# Reshaping a minibinder against an acyl carrier protein

The binder covered a largely helical surface of a Brevibacillus acyl carrier protein, where exposed leucine, isoleucine and methionine side chains lay among acidic ones. Structures and binding changes alike were computed predictions, with nothing measured at the bench.

Target: MDDFTKVQNMVATLFEAPLESVTLQSSKDDFVLWDSLNHLNLIMEIESEFNVSIGIEEIAEIRTIQGIMDLLKKHRNK

Starting binder: MRRRRRRRRRGMSREELEAELARLKRLQVRLETAFPEQIEILREEGDDPEKRREIKRIIAFLIDAYEEASERIAEVQEELAEQ

A model of the two together, with the target as the first chain:
């Protein structure tokens, strides 16, 4: 399973949204359950799944699923 | 609307509630650690208005997340007491 599909499943599960509604362009405005707490819950699941550590400044700057994917690329190339 | 925030009471087990409570408390500790670090950076950042705005936005996010976690903790504790 590729990285996007894994993230897509996490987002759909956590925000109780249809899988196909989760796209790279999806943002906090697209899901009523995407509040600050669930933002952190999502990132913590990503840290665990991908074995990465994401700083609080980076977490706070994420706006879209594309932003999450960009961070995963960044942390892999370290 | 308080009632809308509490819409989801669907059969979470005691074990699931306790796991969520533990996770919420760990998350609050992470936020408590991050907050003073951002305050220190804000104090050191005095000459760049764009940087100050960015740090204030991060602090607002941390405060919001902490308050939301506190509300969820109270909800979980109340559900545990009802079981």

The binder presented two helices. From the first, Leu24, Leu27, Leu31 and Ala34 covered target Leu37, Leu40, Met44 and Ile56. From the second, Phe61 nestled among target Ser36, His39, Leu40, Ile59 and Ala60. Each round mutated the template, the best binder so far, and was compared with it.

## Round 1: Arg8 to Ile, Gly11 to Arg, Ala34 to Met

This variant ranked far worse, and no reliable complex emerged. Binder positions 8 and 11 lay in a loop with little target contact, whereas Ala34 sat against target Ile56. Methionine may have crowded that spot, though it was not tested alone.

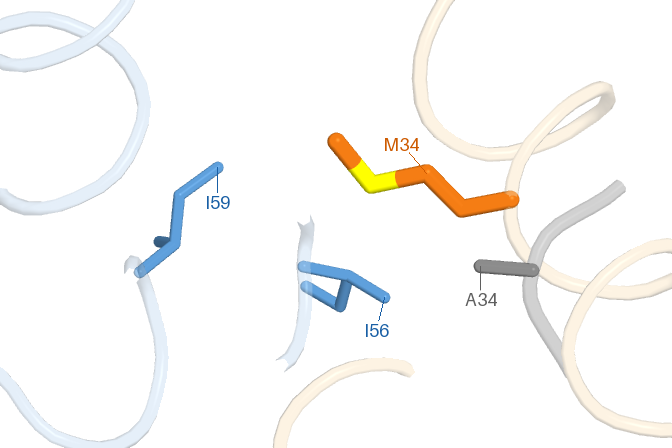
Ala34 to Met beside target Ile56 and Ile59, with the old side chain gray, the new one orange and target residues blue. Only one of the repeated predictions is pictured each time, with dashes for its possible hydrogen bonds; the description keeps to bonds found in a majority of the models.

## Round 2: Gly11 to Arg, Glu54 to Lys

Predicted affinity rose, and this pair entered the template. On the second helix, Glu54 had faced target Glu61, acid against acid. Lysine only grazed that residue, but binder Arg57 gained a salt bridge to it. Since Arg11 made no lasting contact, relief of repulsion was the likelier explanation.

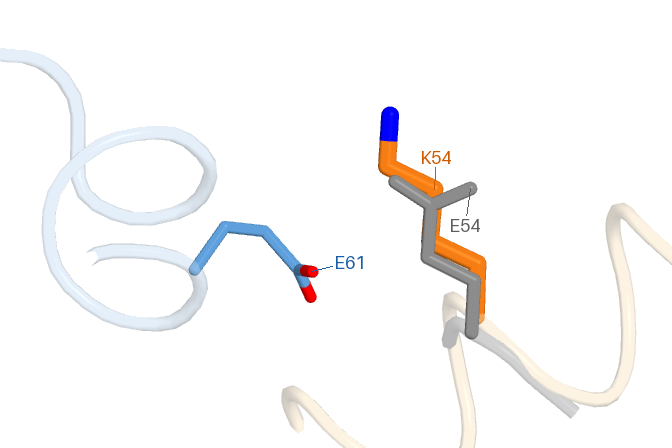
Glu54 to Lys near target Glu61.

## Round 3: Arg10 to Gln, Gln38 to His, Leu62 to Val

The ranking was essentially unchanged, so the template stayed. His38 gained packing and a hydrogen bond with target Glu57, while the shorter Val62 largely withdrew from target Ile56 and Gln10 lost a faint loop contact. Gains and losses may have cancelled.

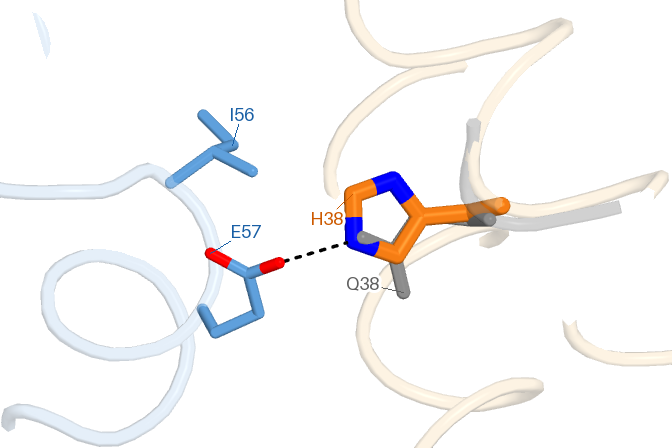
Gln38 to His beside target Ile56 and Glu57.

## Round 4: Arg8 to Lys, Arg57 to Ser, Phe61 to Asn

These mutations ranked worse. The binder adopted another pose, losing Arg57's salt bridge to target Glu61 and all of Phe61's packing. Small, polar asparagine was probably a poor substitute for a broad hydrophobic ring.

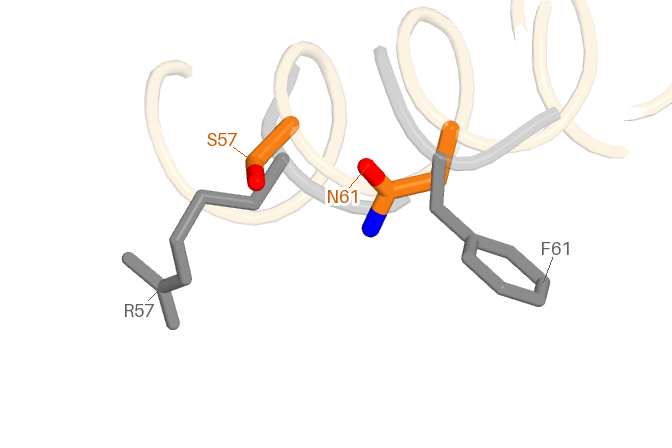
Phe61 to Asn and Arg57 to Ser, with the old binder superimposed on the new pose.

## Round 5: Arg23 to Trp, Leu62 to Phe

Predicted affinity fell sharply, and the binder could not be placed with confidence. Arg23, on the first helix, had hydrogen-bonded to target Asn41, and Leu62 had rested on target Ile56. Either new aromatic ring might have been too bulky.

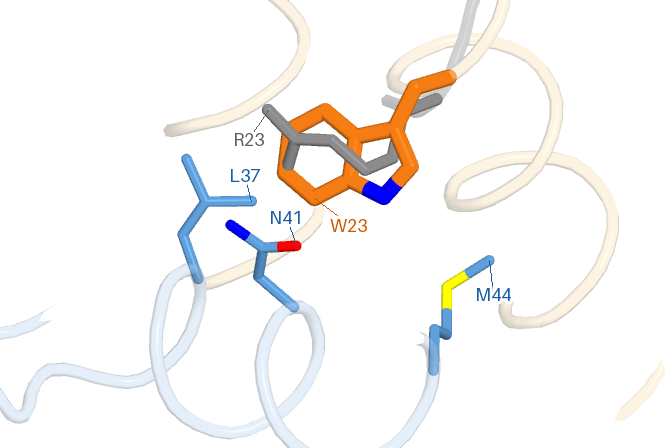
Arg23 to Trp near target Leu37, Asn41 and Met44.

## Round 6: Arg57 to Leu, Phe61 to Met, Ala65 to Pro

The result ranked worse. The pose changed, and none of the three new residues held the target. Leucine could not form the salt bridge, methionine lacked the flat ring, and proline may have distorted the helix where Ala65 had met target Ser36.

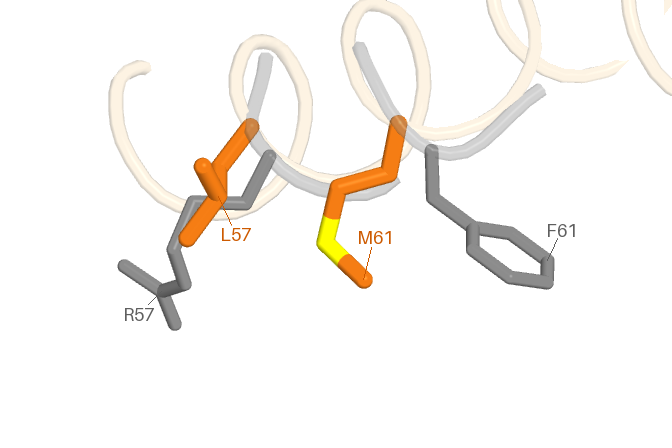
Phe61 to Met and Arg57 to Leu, with the old binder overlaid on the new pose.

## Round 7: Ile41 to Val, Glu68 to Gln, Arg72 to Met

Predicted affinity was lower. Gln68 removed a like charge beside target Asp35 but lost a hydrogen bond to the backbone of target Ser36, a residue that binder Asp64 now engaged. Val41 and Met72 gave up light contacts with target Glu57 and Leu37, respectively. These small losses perhaps added up.

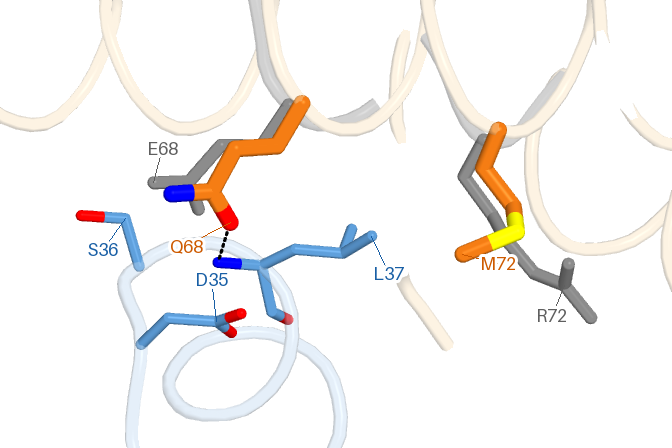
Glu68 to Gln and Arg72 to Met near target Asp35, Ser36 and Leu37.

## Round 8: Arg8 to Ile, Glu68 to Gly, Glu75 to Ile

This trio ranked better and was carried forward. Neither isoleucine made steady target contact. Gly68 shed glutamate's backbone hydrogen bonds and its repulsion with target Asp35; binder Asp64 bonded to target Ser36, and Phe61 left target Leu40. Round 7 had also removed that charge, so perhaps smaller size mattered, but the contacts did not settle it.

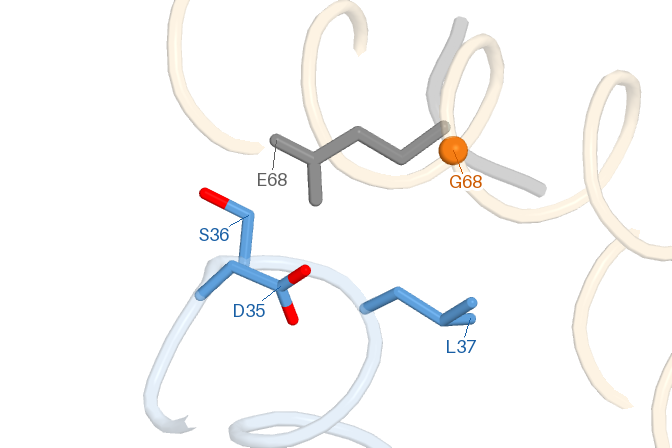
Glu68 to Gly near target Asp35, Ser36 and Leu37.

## Round 9: Leu31 to Phe, Phe61 to Gln, Ala65 to Met

Here the design ranked far worse. In an altered pose, Phe31 only brushed target Ile56, whereas leucine had covered target Leu40, and Gln61 and Met65 lost contact. Changing several central packing residues together probably spoiled the fit.

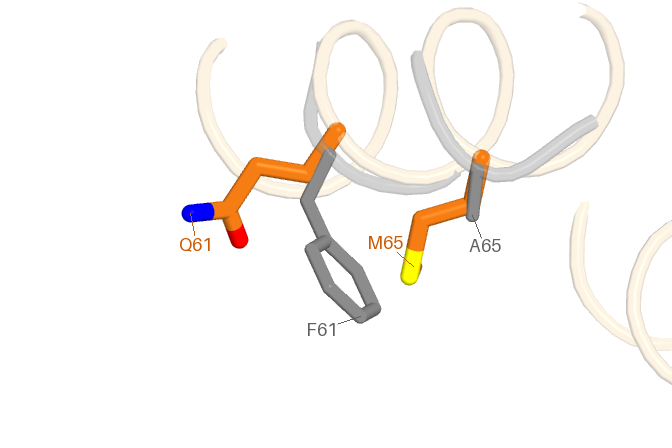
Phe61 to Gln and Ala65 to Met, with the old binder superimposed on the new pose.

## Round 10: Met1 to Ala, Ala34 to Met

The pair lowered predicted affinity. Position 1 stayed clear of the target, and Met34 still met target Ile56. Despite new contacts elsewhere, binder Leu27 lost target Leu37 and Phe61 lost target Ala60, suggesting that the longer side chain had nudged the helices.

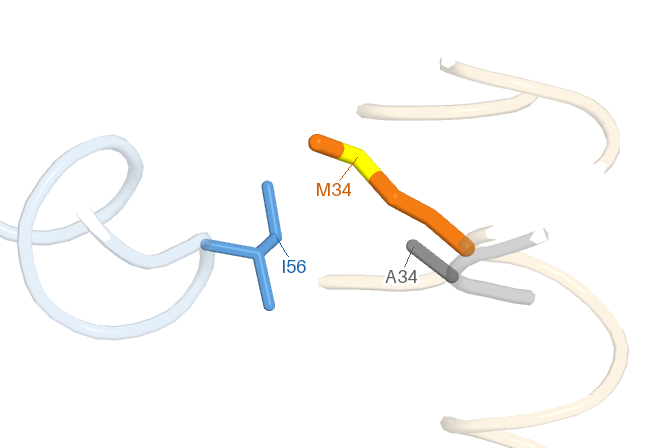
Ala34 to Met against target Ile56.

## Round 11: Leu31 to Ser, Ile58 to Leu, Ala69 to Met

This combination ranked far worse, with no dependable docking. Serine removed the hydrophobic side chain covering target Leu40, a plausible cause. However, Leu58 also reshaped the surface facing target Glu57 and Ala60, and Met69 added bulk near target Leu37.

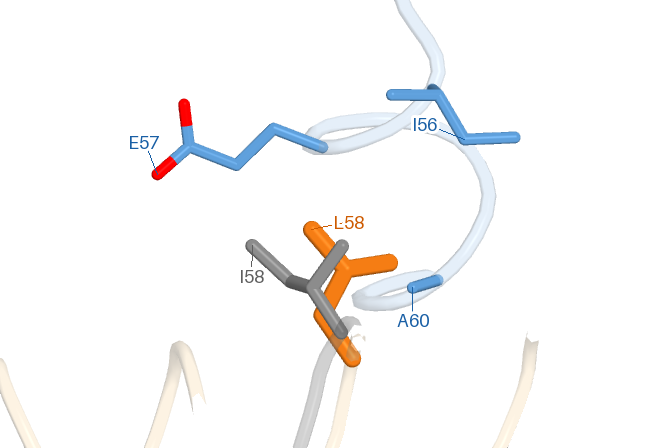
Ile58 to Leu near target Ile56, Glu57 and Ala60.

## Round 12: Leu31 to Phe, Arg57 to Asp, Phe61 to Tyr

Predicted affinity was much lower, and the binder's placement was uncertain. Asp57 would have brought negative charge near target Glu61, Phe31 extra bulk at target Leu40, and Tyr61 a hydroxyl into a largely nonpolar site. Their effects could not be separated.

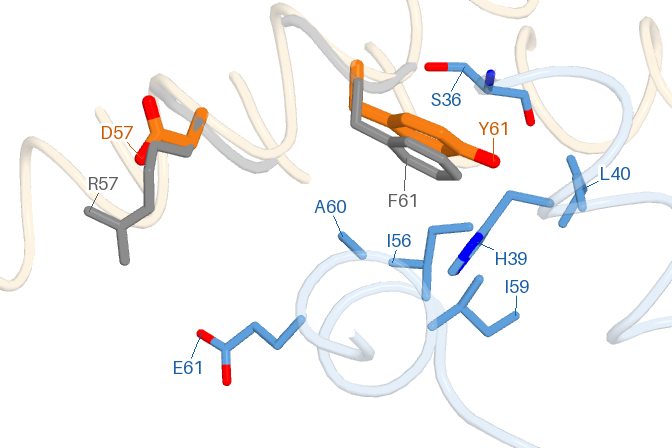
Phe61 to Tyr and Arg57 to Asp, placed on the earlier pose near target His39, Leu40, Ile59, Ala60 and Glu61.

## Round 13: Leu31 to Tyr, Gln38 to Asn, Ile58 to Leu

The variant ranked worse than the template. The binder moved, leaving Asn38 and Leu58 out of contact. Like phenylalanine in round 9, Tyr31 abandoned target Leu40 and skimmed target Ile56, hinting that a ring fitted poorly there.

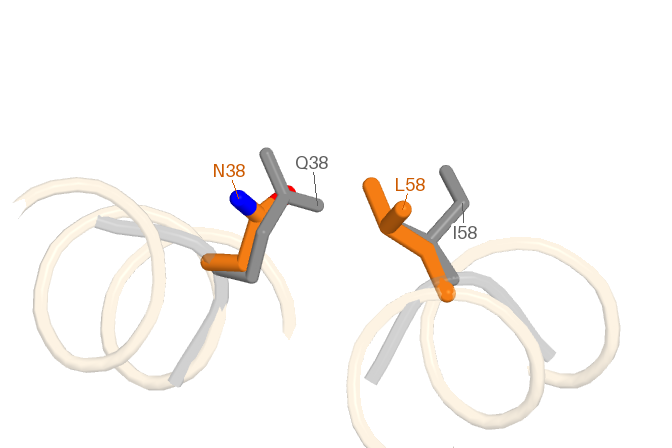
Ile58 to Leu and Gln38 to Asn, with the old binder overlaid on the new pose.

## Round 14: Ala34 to Met, Ile63 to Glu

Predicted affinity dropped. Glu63 made no lasting target contact, while Met34 lay on target Ile56. The same Leu27 and Phe61 contacts vanished as in round 10, strengthening the suspicion that position 34 needed to stay small.

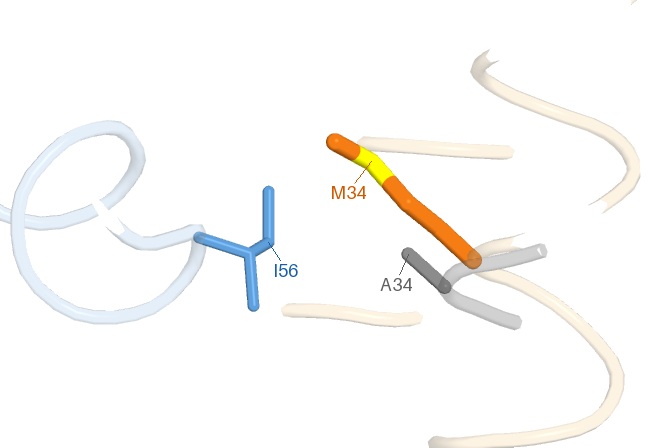
Ala34 to Met beside target Ile56.

## Round 15: Arg9 to Phe, Leu24 to Ala, Gly68 to Ala

These mutations ranked far worse. Phe9 lost the loop's salt bridge to target Glu16, and Ala24 no longer reached target Leu37. Ala68 did settle against that leucine, but apparently could not compensate.

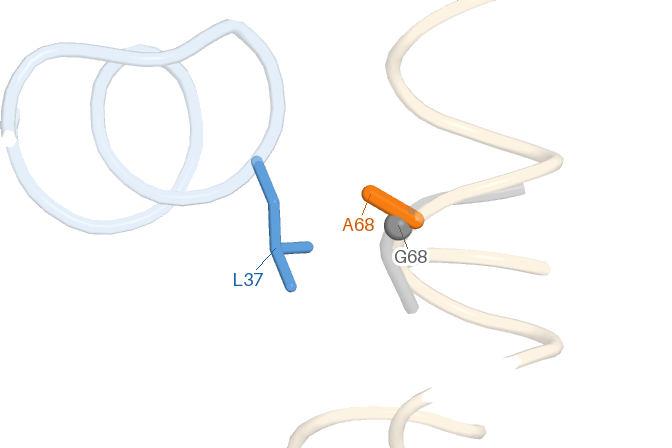
Gly68 to Ala beside target Leu37.

## Round 16: Gln38 to Glu, Ile58 to Ala, Leu62 to Ile

Predicted affinity was higher, making this the new template. Glu38 lay against target Ile56 and Glu57, despite the like charge. Ala58 kept target Glu57 but released Ala60, and Ile62 retained target Ile56. Binder Phe61 now also reached target Leu40 and Ile56, perhaps because the smaller residue at 58 allowed closer seating.

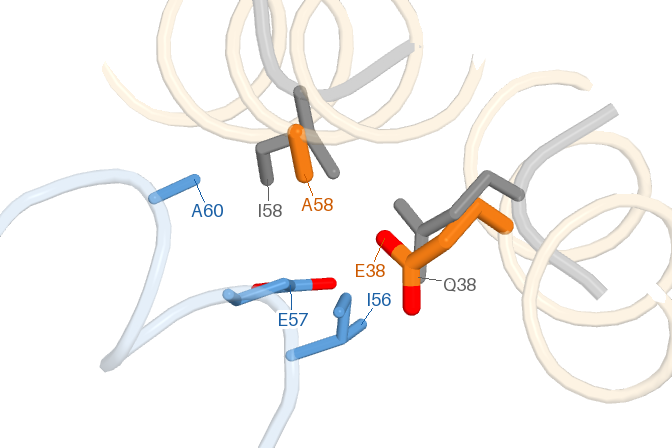
Gln38 to Glu and Ile58 to Ala near target Ile56, Glu57 and Ala60.

## What the predictions favored

The best design combined the mutations of rounds 2, 8 and 16. It ranked far better than the start, with a confidently predicted interface.

Final binder: MRRRRRRIRRRMSREELEAELARLKRLQVRLETAFPEEIEILREEGDDPEKRRKIKRAIAFIIDAYEGASERIAIVQEELAEQ

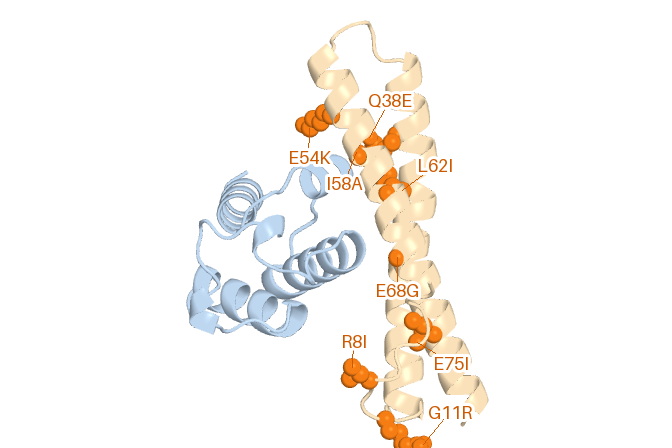
The final complex, with the target pale blue, the binder pale orange and changed side chains as orange spheres.

The predictions favored a hydrophobic center: binder leucines at 24, 27 and 31 over target Leu37, Leu40 and Met44, phenylalanine at 61, and a branched aliphatic residue at 62 against target Ile56. Small side chains suited binder positions 34, 58, 65 and 68. At the rim, binder Arg30 paired with target Glu47, and Lys54 and Arg57 complemented target Glu61.

Because mutations came in groups, individual preferences remained inferences. The changes to avoid appeared to be replacing Phe61, shortening Leu24, enlarging Ala34, putting rings at 31 or 62, and facing target Glu61 with an acid.